# Reshaping an antibody against a Thiomonas chalcone isomerase family protein

The surface this antibody covers is a patch of strands, loops and neighboring helices, with charged side chains scattered among hydrophobic ones. It belongs to a chalcone isomerase family protein from an unclassified Thiomonas. All structures and outcomes here are model predictions, plausible but untested by experiment.

The target: MAASTSSSSPCVGRAERQARRGALLDGLACMVWPAFVPRARASVEAGHGAPACVARALPGARLSGSAELRWWGLDIYRAWLWVGPHGLDTSRLGAQAFALELRYARSLRGRDIADKSAELIARLGLGSPAQRRAWHASMRAMFPDVHAGDTLVGLYRPQPQGGGRSRFVFDGRVVGDIEGQDFAQAFFSIWLSPRTSEPALRQALLAGVEQAR

The starting Fv: VH: DVQLQESGPSLVKPSQTLSLTCSVTGDSIALNDWSWIRKFPGNRLEYMGYVYFSGEIYYNPSLKSRISITRDTSKNQYYLDLNSVTTEDTATYYCANGHGVYWGQGTLVTVSA VL: DIVLTQSPATLSVTPGNSVSLSCRASQSIDVDLHWYQQKSHESPRLLIKYTDQLESGIPSRFRGRGRGTRFRLSINSVETEDFGMYFCQQSFDYPYTFGGGTKLEIK

Predicted structure:
Amino acid sequence: MAASTSSSSPCVGRAERQARRGALLDGLACMVWPAFVPRARASVEAGHGAPACVARALPGARLSGSAELRWWGLDIYRAWLWVGPHGLDTSRLGAQAFALELRYARSLRGRDIADKSAELIARLGLGSPAQRRAWHASMRAMFPDVHAGDTLVGLYRPQPQGGGRSRFVFDGRVVGDIEGQDFAQAFFSIWLSPRTSEPALRQALLAGVEQAR
Amino acid sequence: DVQLQESGPSLVKPSQTLSLTCSVTGDSIALNDWSWIRKFPGNRLEYMGYVYFSGEIYYNPSLKSRISITRDTSKNQYYLDLNSVTTEDTATYYCANGHGVYWGQGTLVTVSA
Amino acid sequence: DIVLTQSPATLSVTPGNSVSLSCRASQSIDVDLHWYQQKSHESPRLLIKYTDQLESGIPSRFRGRGRGTRFRLSINSVETEDFGMYFCQQSFDYPYTFGGGTKLEIK
Repeated sequence: MAASTSSSSPCVGRAERQARRGALLDGLACMVWPAFVPRARASVEAGHGAPACVARALPGARLSGSAELRWWGLDIYRAWLWVGPHGLDTSRLGAQAFALELRYARSLRGRDIADKSAELIARLGLGSPAQRRAWHASMRAMFPDVHAGDTLVGLYRPQPQGGGRSRFVFDGRVVGDIEGQDFAQAFFSIWLSPRTSEPALRQALLAGVEQAR
Repeated sequence: DVQLQESGPSLVKPSQTLSLTCSVTGDSIALNDWSWIRKFPGNRLEYMGYVYFSGEIYYNPSLKSRISITRDTSKNQYYLDLNSVTTEDTATYYCANGHGVYWGQGTLVTVSA
Repeated sequence: DIVLTQSPATLSVTPGNSVSLSCRASQSIDVDLHWYQQKSHESPRLLIKYTDQLESGIPSRFRGRGRGTRFRLSINSVETEDFGMYFCQQSFDYPYTFGGGTKLEIK
């Protein structure tokens, strides 16, 4: 009885690669990727003015610096740091008003931006576990989905009695506020802490406040 | 499905302490911001105080040394104590979340001898 | 404290007509102005946040506008369920404050 032998060497499943598209790996790439030479260190966009929400919230706002964040050669966003007339001390972010303006170069889901931000705050060791959970929930509730060309501004203003408020503005519309100096120190440290995962981005953003401050 | 409910006395004598409880269901008190607001006769509304999820608290300066707001996260409740009340503290007292989306039903407290 | 002045104190309107309520701030509050409705024996209900953002579940006949010191709430084609008190509230600086209210009543 001749045995029919079916030998099959299955080609390894190349079809599974579509389930792992790069978009699922990309979350909020601004927090994890190495630095680069900031291409647009203010000279390419010399006429770039403060967004209206920044100009109203920070009388006398001035540009400290700007830079692009790239990952694997892909532009993710361009960032601008706006400071008040007295500059910014990054060891005490909750003490001074400032704004971080991001113009995205690609689509990201708001929930992925919030999840990555929470992860990076935790890696910096900032906030208690309860604070981080509450911050994470707030960011997930308010951060919008973004597409190329969209602008998200994080605006911080201290309050006279202590404390302060971080405001998020998407294309000119307020999408939420998060109260507290602790949140501002934690969230904006993603870009501005000496322990940031993106030290060249930090250096470019802080160029206008002089490192001796 | 977040719900808040005030409870406490409806009548308090002058110079005593007014103590109210807000019971919260459908949300965790530790993960949100909360406030106490009162409405006087004549429809004037006043924020009394605001507690952040961080535990930071802002009190209305007009109430500064008389007011205390505290939380018990294990009971999912937060509290108002207002010391040394006078008849001018007669009002309907509300608890609310920090963004003003969810309010309790309100409890009328009368301060009278 | 930031004072919010609402006018008029009372509006009488026939259902189906439109109204506009004013709120003026004693200093610039940018867009940090919110509108509440309160009917008799009910708690305040948030209608509009940050000047012009309609809260979830609020009918589109409610609209807000303004910036700085001058704000308005419009109700197009008032319905019978719209009668009651309307308050503006600012969240620009502590303490947060409310306006004195506008009563919307049936003509």

Numbering runs sequentially along each chain. Antibody residues are marked VH or VL, and the rest are the target's. The starting Fv, which the model cannot place reliably, serves as the initial running best.

## VH Leu31→Lys / VL Asp52→Ala

Which way does predicted binding move with VH Leu31→Lys / VL Asp52→Ala? Downward. CDR-H1 gains a positive charge and CDR-L2 loses a negative one, but with placement still uncertain, no contact explains the decline.

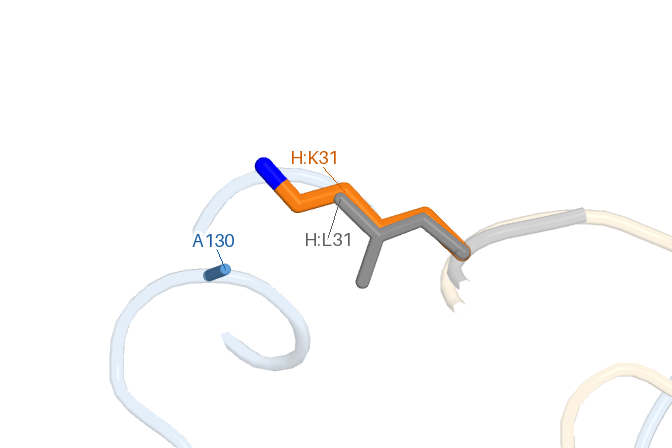
VH Leu31→Lys near target Ala130, with the old binder laid onto the new pose; old side chains are gray, new ones orange and target residues blue. These views use one predicted model apiece and draw its polar contacts as dashes; a bond that most other predictions lack is treated as absent in the text.

## VH Leu31→Trp / VH Tyr58→Arg

Should VH Leu31→Trp / VH Tyr58→Arg bind worse than the running best? Yes, it is predicted to. Neither a bulky ring in CDR-H1 nor a positive charge in CDR-H2 settles the pose, so the cause is unclear.

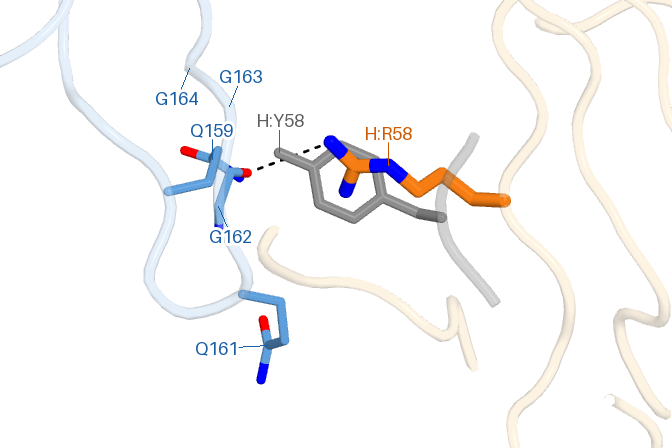
VH Tyr58→Arg with target Gln159 and Gln161 through Gly164.

## VH Phe53→Tyr

Does VH Phe53→Tyr strengthen, weaken or preserve binding? It strengthens it greatly, by this estimate, and becomes the running best. A well-defined pose appears, with this CDR-H2 tyrosine resting against Ala134, Trp135 and Ile178 and hydrogen bonding to Trp135 and the Glu179 backbone. The only addition is a hydroxyl, which probably anchors the ring in a spot offering both hydrophobic surface and polar partners.

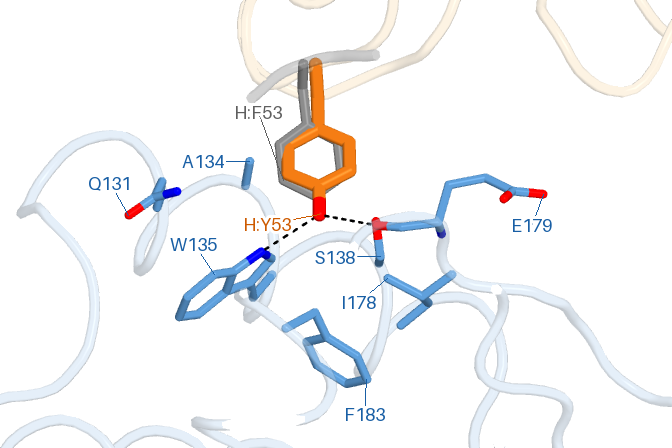
VH Phe53→Tyr among target residues including Ala134, Trp135, Ile178 and Glu179.

## VH Leu31→Asp / VL Tyr50→Leu

What happens with VH Leu31→Asp / VL Tyr50→Leu? Predicted binding gets much weaker, and the pose becomes uncertain again. VH Leu31 had rested on Arg133 and Ala134, while VL Tyr50, in CDR-L2, had covered Val174 and hydrogen bonded to Asp177. Aspartate is poor at hydrophobic packing and leucine lacks a hydroxyl, so either could be responsible.

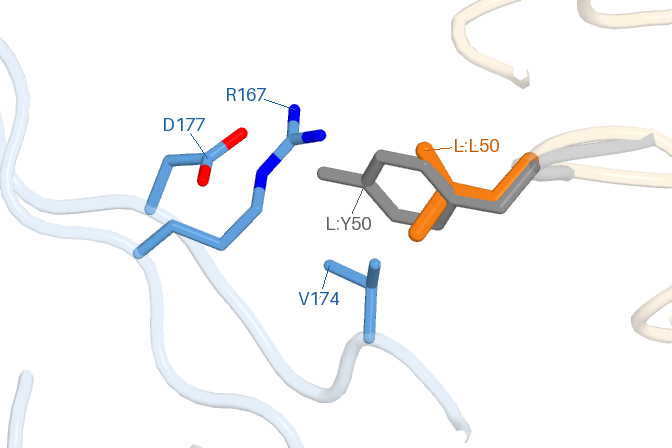
VL Tyr50→Leu laid onto the earlier pose, with target Arg167, Val174 and Asp177.

## VH Asn32→Gly / VL Gln53→Phe / VL Tyr94→Asp

How does VH Asn32→Gly / VL Gln53→Phe / VL Tyr94→Asp look? Very poor: modelled binding deteriorates sharply, leaving no reliable pose. VH Asn32 had no lasting contact. VL Gln53 lay against Arg173 and hydrogen bonded to the Val174 backbone, which a phenyl ring cannot do. VL Tyr94 leaned on Gln161 and bonded to it through its own backbone. The three effects cannot be separated.

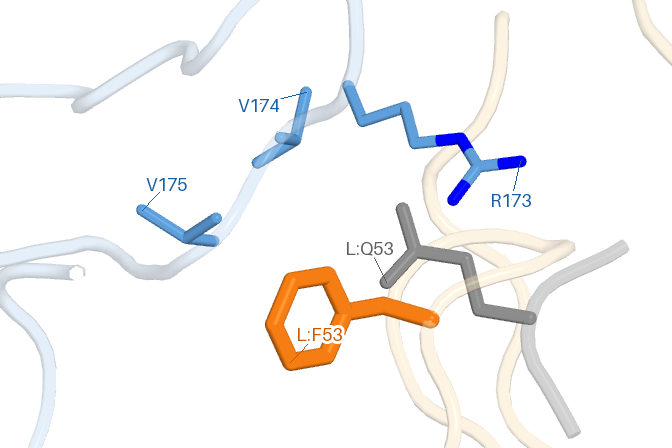
VL Gln53→Phe with target Arg173, Val174 and Val175.

## VH Asp33→Tyr / VL Phe92→Trp / VL Asp93→Asn

Where does VH Asp33→Tyr / VL Phe92→Trp / VL Asp93→Asn take predicted binding? Upward, and all three carry forward. VH Tyr33 lies against Glu179, where aspartate had no steady partner. In CDR-L3, two glancing contacts become substantial: VL Trp92 rests on Arg157 and makes backbone hydrogen bonds to Arg157 and Gln159, while VL Asn93 bonds to Arg157 and sits against Pro160.

The pose shifts too. VL Tyr94 gains a backbone bond to Gln159, VL Tyr96 trades Arg165 for Glu179, and VH Glu56 ends up near the like-charged Asp182. The closer fit plausibly outweighs that repulsion.

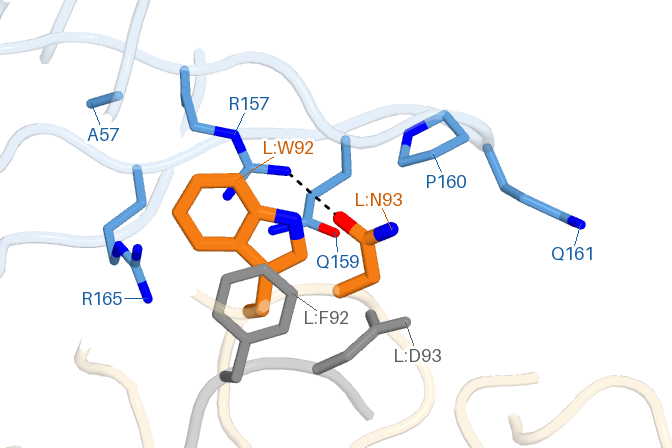
VL Phe92→Trp / VL Asp93→Asn with target residues including Arg157, Gln159 and Pro160.

## VL Asp30→Asn

Is VL Asp30→Asn expected to bind worse? No, about the same, so the running best stands. This CDR-L1 aspartate formed a salt bridge with Arg56, whereas asparagine only brushes Arg56 and Ala57. Perhaps the bridge is worth little, or its loss is offset as the pose shifts and separates VH Glu56 from Asp182.

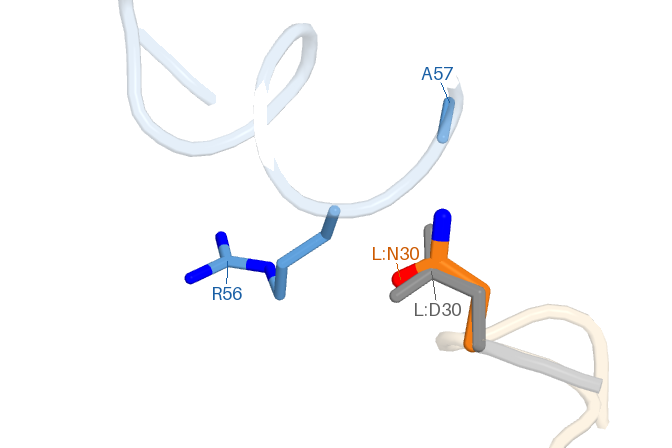
VL Asp30→Asn with target Arg56 and Ala57.

## VH Tyr52→Ser

What is the estimate for VH Tyr52→Ser? Binding is roughly preserved, and the running best is unchanged. The CDR-H2 tyrosine lay against Glu179, while serine makes no lasting contact, suggesting that this packing contributes little.

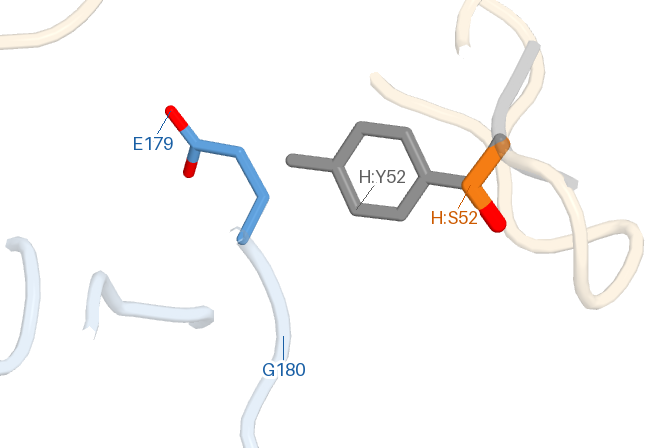
VH Tyr52→Ser with target Glu179 and Gly180.

## VL Asp30→Tyr / VL Tyr50→Trp / VL Asp52→Glu

What if we go with VL Asp30→Tyr / VL Tyr50→Trp / VL Asp52→Glu? Predicted binding weakens. In a shifted pose, VL Tyr30 rests on Cys53 and Arg56 without a salt bridge. VL Trp50 covers Val174 and Gly176 but loses the Asp177 hydrogen bond, and VL Glu52 gives up a faint touch on Arg173. Extra ring surface apparently does not repay the lost polar contacts.

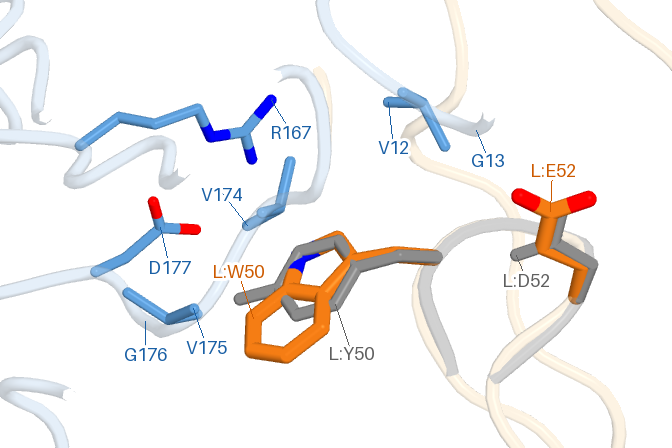
VL Tyr50→Trp / VL Asp52→Glu near target Arg167, Val174, Gly176 and Asp177, with the old binder laid onto the new pose.

## VH Val101→Asp / VL Val31→Ile

How does VH Val101→Asp / VL Val31→Ile fare? Promisingly: predicted binding improves, making this the running best. VH position 101, in CDR-H3, has no steady contact either way. VL Ile31 grazes Arg56, Arg167 and Val174, where valine reached only Val174. Such light contacts do not really explain the gain.

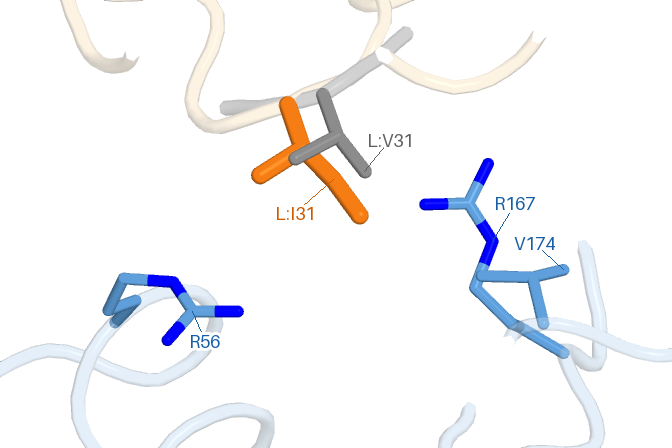
VL Val31→Ile with target Arg56, Arg167 and Val174.

## VL Asp30→Thr / VL Ile31→Ser / VL Tyr50→Phe

In which direction does VL Asp30→Thr / VL Ile31→Ser / VL Tyr50→Phe move modelled binding? Steeply downward. VL Thr30 still touches Arg56 without the salt bridge, and VL Ser31 loses its light contacts. VL Phe50 stays against Arg167 and Val174 but cannot bond to Asp177. Since giving up the bridge was tolerated earlier, the missing hydroxyl is a reasonable, unproven suspect.

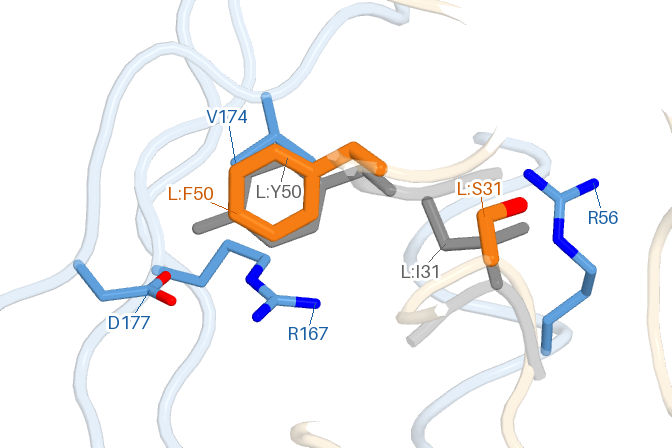
VL Tyr50→Phe / VL Ile31→Ser with target Arg56, Arg167, Val174 and Asp177.

## VH Ser54→Asp / VH Glu56→Lys / VH Gly98→Tyr

Would VH Ser54→Asp / VH Glu56→Lys / VH Gly98→Tyr bind worse than the running best? No, it is predicted to bind better, and it takes over. In CDR-H2, VH Lys56 turns repulsion from Asp182 into a salt bridge. VH Asp54 hydrogen bonds to Gln131, which serine merely touched, though it brings its own negative charge near Asp182.

In CDR-H3, VH Tyr98 packs against and hydrogen bonds to Glu179, where glycine had no steady contact. VH Tyr33 also gains a bond to the Glu179 backbone. Any of these could contribute.

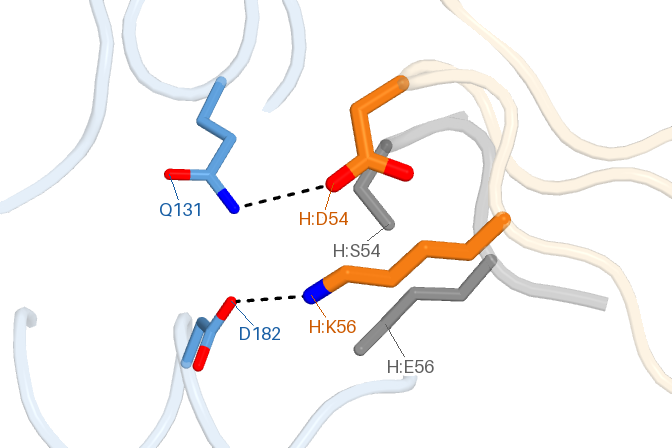
VH Ser54→Asp / VH Glu56→Lys with target Gln131 and Asp182.

## VH Asp54→Leu / VL Asp30→Gly / VL Tyr96→Trp

Does VH Asp54→Leu / VL Asp30→Gly / VL Tyr96→Trp help or hurt? It hurts badly, by this estimate. VH Leu54 avoids the repulsion and rests on Ala130 and Gln131, but loses its hydrogen bond. VL Gly30 lets go of Arg56. VL Tyr96, by now bonded to Arg165 again, gives way to a tryptophan with no stable partner, and VH Tyr52 slips off Glu179. The losses probably add up.

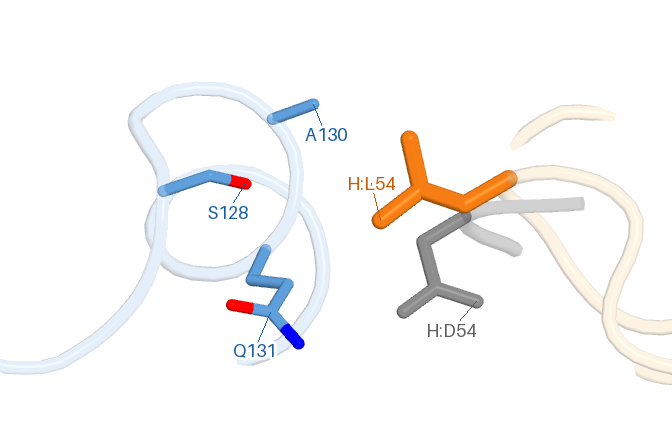
VH Asp54→Leu with target Ser128, Ala130 and Gln131.

## VH Tyr52→Trp

What does VH Tyr52→Trp do to predicted binding? Very little, so tyrosine stays. The larger ring reaches Gly180 as well as Glu179. With serine also tolerated, size seems unimportant here.

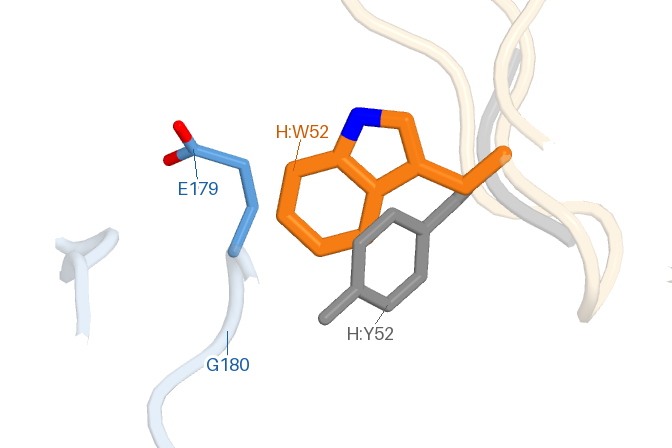
VH Tyr52→Trp with target Glu179 and Gly180.

## VH Asp54→Glu / VL Trp92→Tyr / VL Tyr94→Asp

How does VH Asp54→Glu / VL Trp92→Tyr / VL Tyr94→Asp look? Poor, with a large predicted decline. The longer VH Glu54 leaves Gln131 to bond with Ser128 and touch Ala130. VL Tyr92 keeps Arg157 and VL Asp94 keeps Gln161, but both lose their backbone bonds to Gln159. These side chains may help position the CDR-L3 backbone, though the VH substitution could also matter.

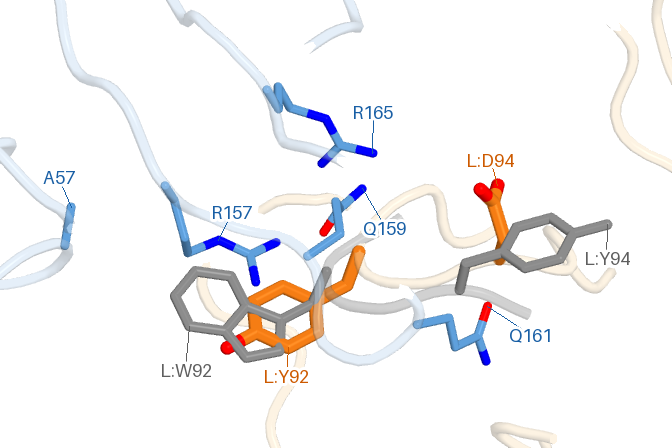
VL Trp92→Tyr / VL Tyr94→Asp with target residues including Arg157, Gln159 and Gln161.

## The resulting antibody

The best design overall carries VH Asp33→Tyr / Phe53→Tyr / Ser54→Asp / Glu56→Lys / Gly98→Tyr / Val101→Asp and VL Val31→Ile / Phe92→Trp / Asp93→Asn. It has a well-defined modelled interface and is predicted to bind far better than the start.

Its sequence: VH: DVQLQESGPSLVKPSQTLSLTCSVTGDSIALNYWSWIRKFPGNRLEYMGYVYYDGKIYYNPSLKSRISITRDTSKNQYYLDLNSVTTEDTATYYCANYHGDYWGQGTLVTVSA VL: DIVLTQSPATLSVTPGNSVSLSCRASQSIDIDLHWYQQKSHESPRLLIKYTDQLESGIPSRFRGRGRGTRFRLSINSVETEDFGMYFCQQSWNYPYTFGGGTKLEIK

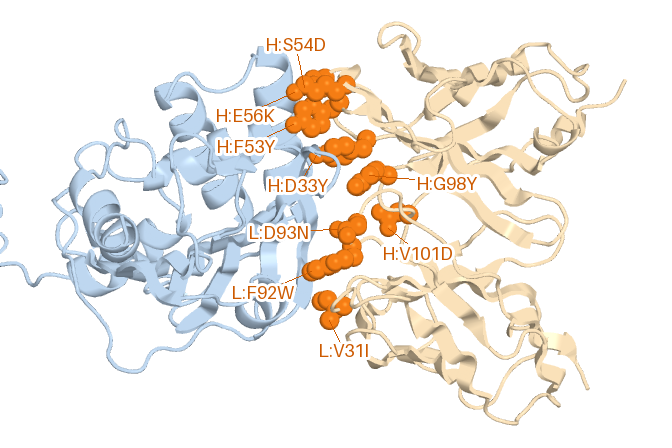
The whole complex, with the target pale blue, the binder pale orange and side chains that differ from the start as orange spheres.

## What this target wants

Above all, the predictions favor tyrosine at VH 53, packing against and bonding to Trp135. It is the only gain traced to a single substitution. Combined changes support tyrosines at VH 33 and 98 around Glu179, aspartate at VH 54 for Gln131, and lysine at VH 56 opposite Asp182.

On the other chain, they favor VL Trp92, VL Asn93 and VL Tyr94 along Arg157 through Gln161. Hydrogen-bonding side chains suit VL 50, 53 and 96: tyrosine for Asp177, glutamine for the Val174 backbone and tyrosine for Arg165. VL Asp32, never varied, forms salt bridges with Arg165 and Arg167. VH 52 tolerates small or large residues, and VL 30 accepts aspartate or asparagine.

The predictions discourage replacing VH Leu31 or VL Tyr50, putting aspartate at VL 94, and trading hydrogen bonds for hydrophobic bulk, although each warning comes from designs with several substitutions.